User: The target is a CinA family protein from Actinomycetes.

Target sequence: MGRAAAGVVHRLTERRESIATVESLTGGLLAATIVQIAGASAVYRGGLVVYATELKERLAGVPARLLAERGPVDADVAVALAEGGRGRCGADWGLATTGVAGPEPQDGKPVGLVYVAVAGPDGTEVRELHLDGGRDQIRGAAVTEALRLLTEHAQRSDAAEAAVGSGGRGSHAVE

Starting minibinder sequence: SLAKEVIEMFRSNGLEVEVVSIRTDEKTGILTLTLRVNGNILAIEIDLEKNVVIGLRPDPDAQ

Predicted starting complex, target first:
């Protein structure tokens, strides 16, 4: 958790960008893992905890119809959480977690099914995870994977931007 | 209590946590649990009526 969080804090510090968190199963652990990193106060805007399904709508703005149709553990719900947190907290990045930490399944969804989503300046990405272990292990792994998703998403966006600039129609070559 | 459960969750995941203050806004029923997590401040907002954590802030003075 700590290494992944340090990478995010350092990257966002270099970019002069901010992050907000929206947590269901992780219950504030994602936020705490970010905040423990020296310099995190420059990038962390705050977060929402939306354990109850109605809080996902009320606090994070997830459409009520989506929650009614798909339930709280769903890829599209995770996307809406990340985007809602980004907008509601006024951050450049929104990072969301939702899933089943156990010990019991939820609404037919197995323990360890987790969605992590990142909403950034260049779009939103979600990842479906199948995590092992007990409740605390699943929560910790969800935090680590959410932070890794942000780093990988940001790296892909940087690589794509660099490729457009360097690999354009040979603007330099046509000179 | 929910405050104790949150602190225990953080500690069981390897975070160093110290309680700095606990304050309740009687008008809103919101309890603010201010923690020091590995030396940095994190404020946790708890709705006492619904008994849930609802928010996190990096600095209670940051608003």

Advisor: All structures and binding outcomes here are computed predictions, with no experimental measurements behind them.

User: In the first trial, is the binder mutation L15F a downgrade from the starting design, our initial reference?

Advisor: Yes, it is predicted to be a large downgrade, so L15 stays. This loop leucine rests against the target's A32 and Q36. Phenylalanine also reaches target L29 and T33, but binder N13 loses its packing against target M1, and binder N38 against target Q36. The larger ring may gain its contacts by displacing its neighbours.

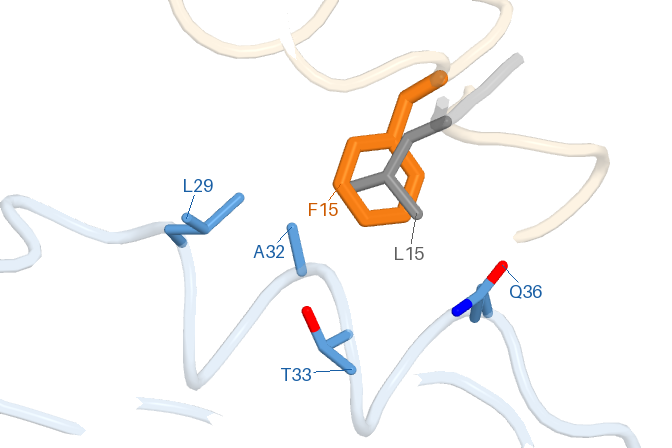
L15F beside target L29, A32, T33 and Q36, with the old side chain in gray, the new one in orange and target residues in blue. Each close-up shows one of several predicted models, with close polar atoms joined by dashes; the discussion ignores those that don't recur across predictions.

User: Does L56V enhance binding to the target?

Advisor: Yes, it enhances predicted binding and becomes the reference. In the binder's fourth strand, L56 touches target G28, A31, G47 and V49. Valine keeps only A31 and G47, including the backbone hydrogen bond to G47. The reduced contact does not explain the gain, though valine's preference for strands may contribute.

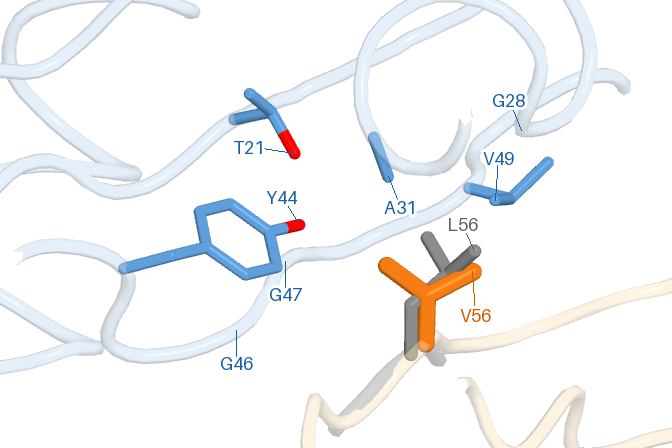
L56V with target G28, A31, G47 and V49 among the surrounding residues.

User: How does N38E compare with the reference in affinity?

Advisor: Its predicted affinity falls far short, so N38 stays. This loop asparagine hydrogen-bonds to target Q36. Glutamate still touches Q36 but loses the bond, and binder I54 loses contact with target L59. The site may need an amide, which can donate a hydrogen bond where a carboxylate cannot.

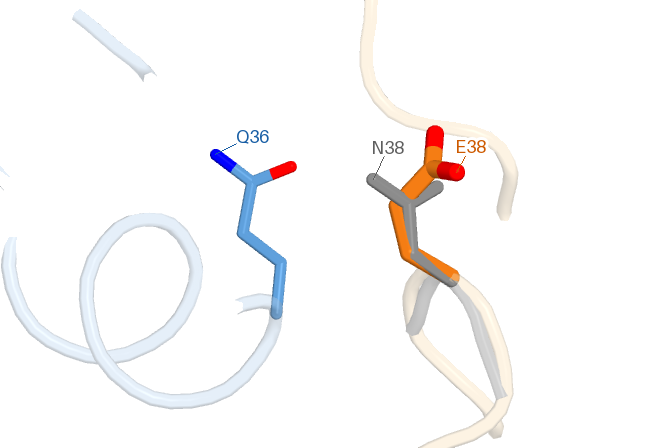
N38E beside target Q36.

User: Should I41W, K50R, V53F and R57M together be considered a downgrade?

Advisor: Yes, the prediction is a severe downgrade, and none is kept. In the fourth strand, R50 adds a salt bridge to target E54 but, like the lysine, sits near the positive target R58. F53 adds target G27 to the valine's contact with V49. Binder positions 41 and 57 only graze the target before and after. Meanwhile, binder I54 loses its backbone hydrogen bond to target V49. Disturbed strand pairing plausibly outweighs the gains, but no single mutation can be blamed.

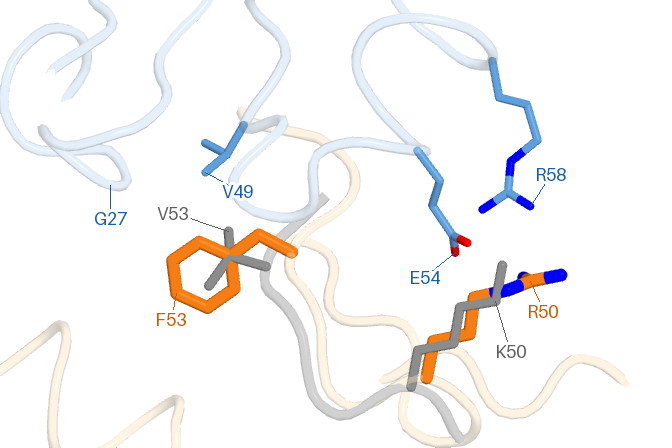
V53F and K50R with target G27, V49, E54 and R58.

User: Does combining N13F, K50G and V52M improve binding?

Advisor: Yes, modelled binding improves, and all three enter the reference. In the helix, F13 keeps the asparagine's contacts with target M1 and L29 and extends to D136 and G140. G50 removes a positive charge near target R58. Position 52, which only brushed target L55, now lies against target V49 and forms a backbone hydrogen bond with it.

The binder also shifts. Its M52 takes over the V49 pairing from I54, which now pairs with target G47. Binder N40 gains hydrogen bonds to target I37 and S41, while binder M9 leaves target T26, G27 and R139. The credit belongs to the combination.

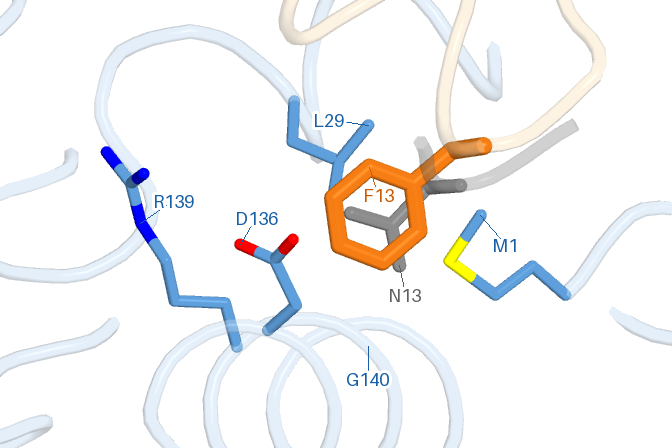
N13F with target M1, L29, D136, R139 and G140.

User: How does a variant with M9L, F13Y and I54M measure up?

Advisor: It falls short of the reference in predicted affinity and is dropped. In the helix, L9 trades methionine's contact with target L29 for R139, while Y13 keeps the ring's contacts and adds a hydrogen bond to the backbone of target D136. M54 spreads beyond target A31 and G47 to G28, L48 and V49. Binder N40, however, loses its hydrogen bond to target S41. That loss or the departure from L29 may cost more than the additions return.

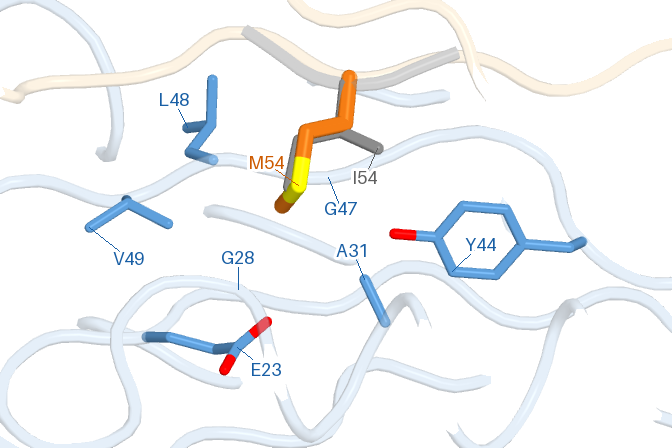
I54M with nearby target residues including G28, A31, G47, L48 and V49.

User: Is L42M a step down from the reference?

Advisor: No, it is predicted to be essentially a lateral move, and L42 stays. This third-strand leucine covers target A32 and V35. Methionine covers both and adds A31, suggesting that either hydrophobic chain serves this patch.

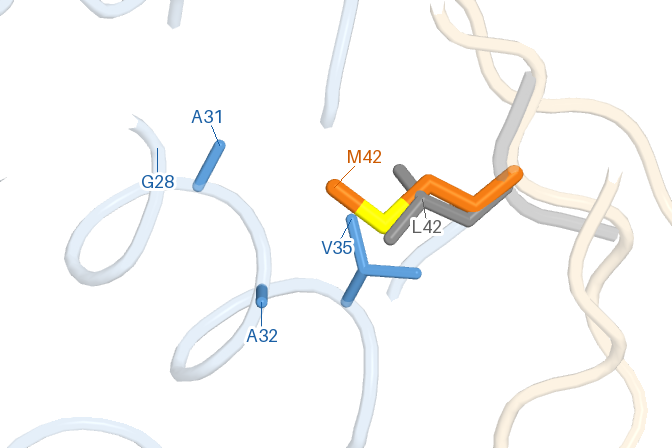
L42M with target G28, A31, A32 and V35.

User: Do M9Q, M52V and I54L strengthen binding?

Advisor: No, they sharply reduce predicted binding, and the reference stands. Q9 gives up hydrophobic contact with target L29 for a hydrogen bond to R139. V52 and L54 preserve the strand pairing, though L54 exchanges target A31 for V49. Elsewhere, binder N40 loses its bond to target S41, and binder N51 its bonds to the backbone of target Y51 and A52. These losses could explain the drop, but the trial does not separate the mutations.

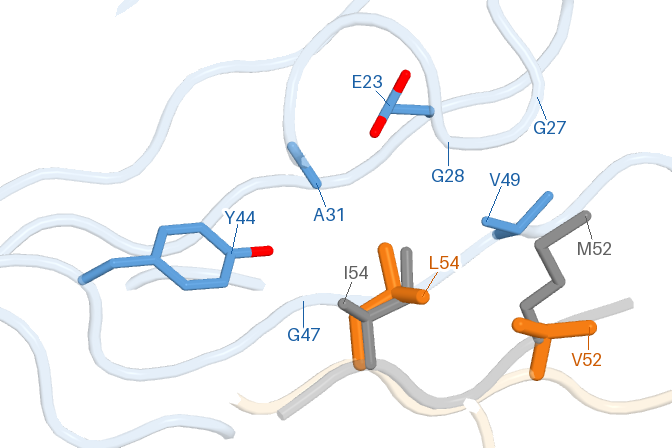
I54L and M52V with target residues including A31, G47 and V49.

User: Where does the combination F10L, L15I, V37F and I54M stand against the reference?

Advisor: It matches the reference closely in computed affinity and is not carried forward. In the helix, L10 holds target L29 and A32 but loses the ring's contact with G28. I15 touches the same target residues as leucine, F37 adds target V35 to Q36, and M54 adds target L48. Binder N40 stops packing against target V35. These swaps all stay hydrophobic, and they may be individually mild or may offset one another.

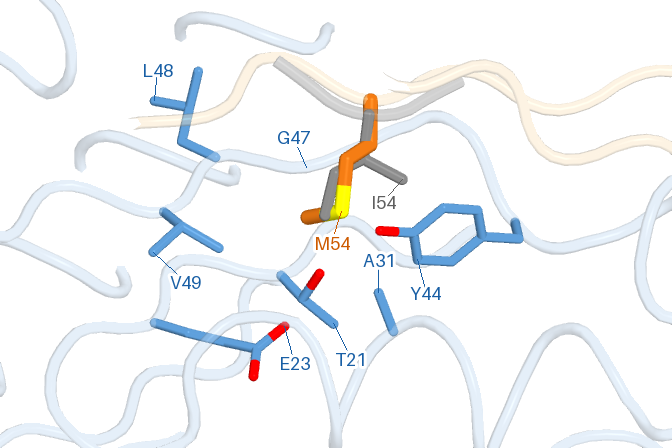
I54M with target residues including A31, G47 and L48.

User: Would N38V, V56P and R57T count as a downgrade?

Advisor: Yes, a large one in the predictions, so they are discarded. V38 cannot make the asparagine's hydrogen bond to the backbone of target Q36. V56 nestles against target V35, S41 and Y44, whereas proline only skims the surface. Position 57 goes from marginal contact to nothing consistent, and binder N40 and P58 lose interactions with target S41. Proline also lacks a backbone NH and may distort the strand, although its share of the damage is unknown.

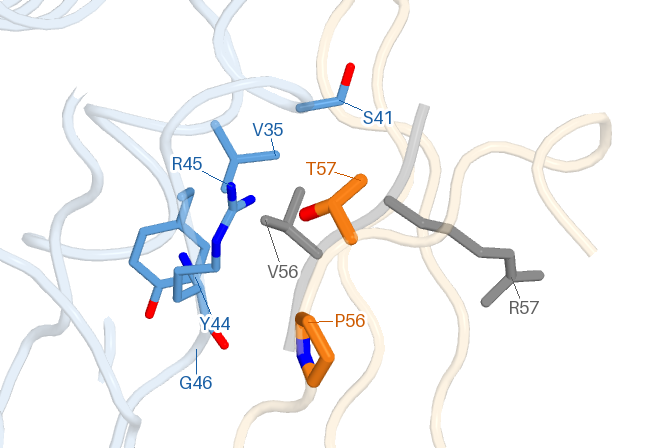
V56P and R57T, with the old binder laid onto the new pose, beside target V35, S41, Y44, R45 and G46.

User: Does the set V17L, T24E, V37M and A43I enhance binding?

Advisor: Yes, it enhances predicted binding, and this variant becomes the reference. In the second strand, M37 leans on target Q36 just as valine does. Binder positions 17, 24 and 43 have no consistent target contact in either design. Binder N38 gains contact with target A38, but the contacts hardly explain the improvement. An effect within the binder's own fold is possible.

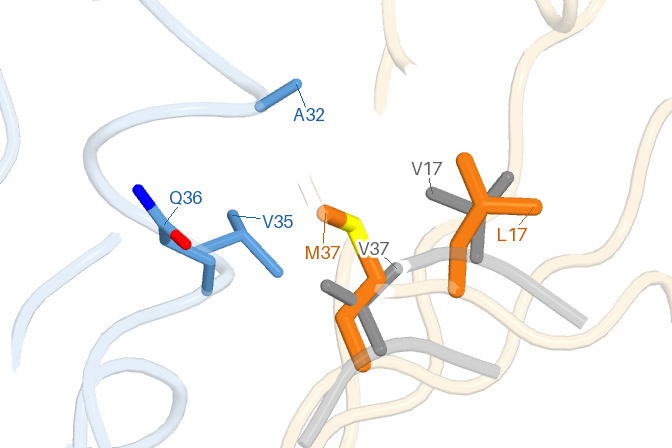
V37M and V17L with target A32, V35 and Q36.

User: How do F10L, L42G and V56N together compare with the reference?

Advisor: They fall far short in modelled affinity and are not kept. L10 again loses target G28. G42 has no side chain to replace leucine's packing on target A32 and V35. N56 keeps the valine's partners and adds a hydrogen bond to the backbone of target Y44. Since F10L also appears in a neutral combination, suspicion falls on the gap at 42 or the polar group at 56.

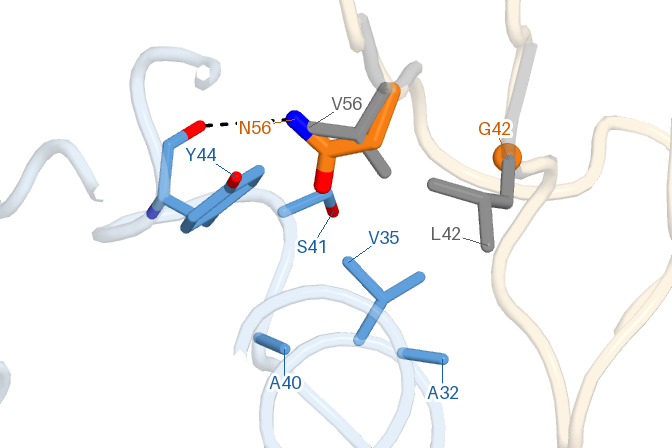
V56N and L42G with target A32, V35, A40, S41 and Y44.

User: Is F10P a downgrade?

Advisor: Yes, it is a predicted downgrade, so F10 stays. The ring spans target G28, L29 and A32, while proline reaches only A32. Binder L42 also loses target A32, and binder I54 loses target A31. Removing the ring and putting proline in a helix probably loosens the surrounding hydrophobic cluster.

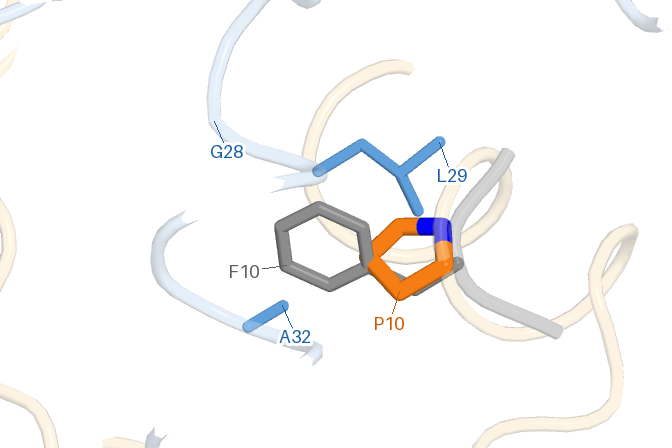
F10P with target G28, L29 and A32.

User: Does R57M on its own improve binding?

Advisor: No, predicted binding is essentially unaltered, and R57 stays. Either residue at this fourth-strand position makes only glancing contact with target S41, so the charge appears to matter little.

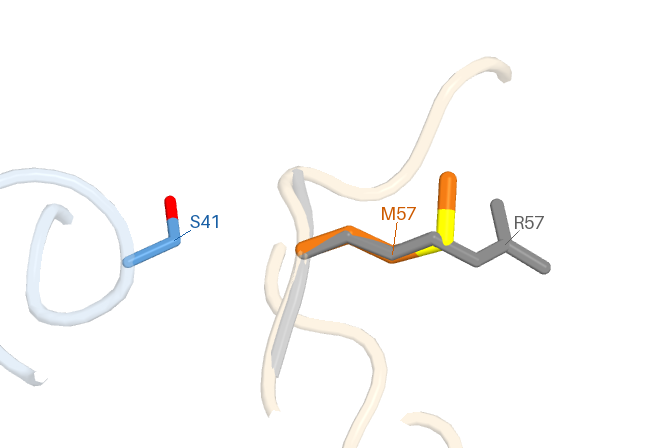
R57M beside target S41.

User: How does the variant with E49R, I54P and R57V compare in affinity?

Advisor: It is predicted to fall short, leaving the reference unchanged. In a loop where E49 scarcely meets the target, R49 forms a salt bridge with target E54. V57 remains peripheral. P54 keeps the isoleucine's contacts, including a backbone hydrogen bond to target G47, and adds target L48. However, binder N40 loses its bond to target S41, and binder N51 its bond to target A52. Proline may strain the paired strand, though its effect is not isolated.

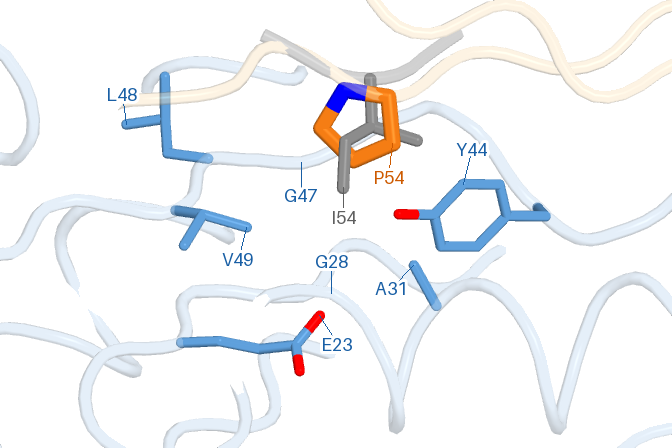
I54P with target residues including A31, G47 and L48.

User: Should I54L alone be considered a downgrade?

Advisor: No, the prediction is a lateral move, and I54 stays. Leucine keeps the backbone bond to target G47 while trading target A31 for L48. This suggests that I54L alone does not account for the earlier drop with M9Q and M52V, although the reference has changed since then.

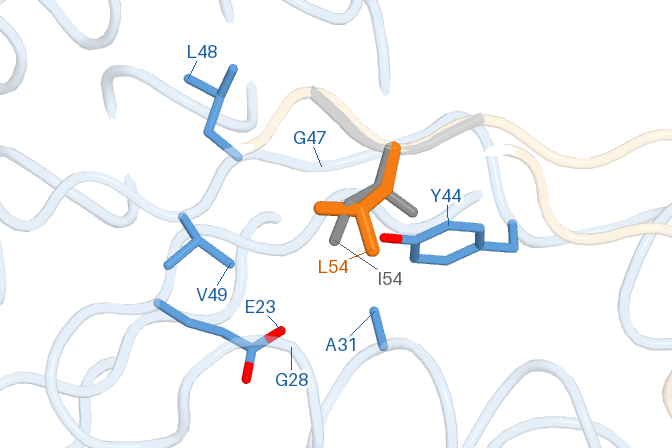
I54L with target A31, G47, L48 and neighbouring residues.

User: Which design is best overall?

Advisor: It is the one carrying L56V, then N13F, K50G and V52M, then V17L, T24E, V37M and A43I. It is predicted to bind far better than the starting design, and its interface is modelled with confidence.

Final sequence: SLAKEVIEMFRSFGLELEVVSIREDEKTGILTLTLRMNGNILIIEIDLEGNMVIGVRPDPDAQ

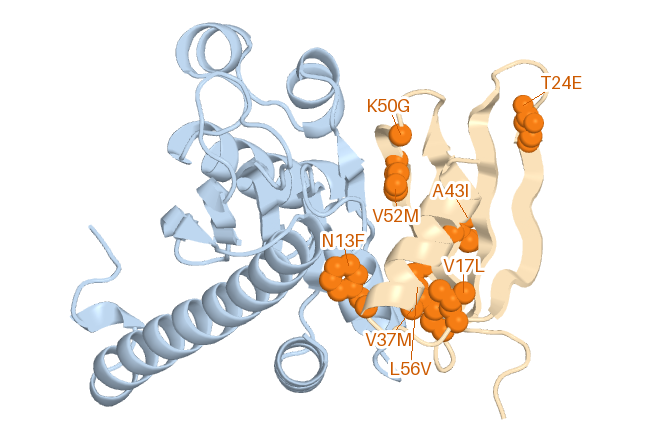
The whole final complex, with the target in pale blue, the binder in pale orange and side chains that differ from the start as orange spheres.

User: What does this target want from a binder?

Advisor: The predictions favor hydrophobic cover over the target surface around L29, A32, V35 and Q36. The binder supplies it with rings at F10 and F13 and nonaromatic chains at M9, L15, M37 and L42, with methionine also acceptable at 42.

They also favor an edge strand paired with the target's backbone, binder M52 with target V49 and binder I54 with target G47. Leucine serves about as well at 54, and valine does better than leucine at 56, as tested before the pose shifts. Binder asparagines provide the polar anchors: N38 to target Q36, N40 to target V35, I37 and S41, and N51 to target Y51 and A52.

The predictions argue against phenylalanine at binder position 15, glutamate at 38 and proline at 10. With less certainty, because they come in combinations, they also disfavor glycine at 42 and proline at 54 or 56. Extra contacts and salt bridges do not rescue variants that lose the strand pairing or the asparagines' hydrogen bonds, so the predictions favor preserving those first.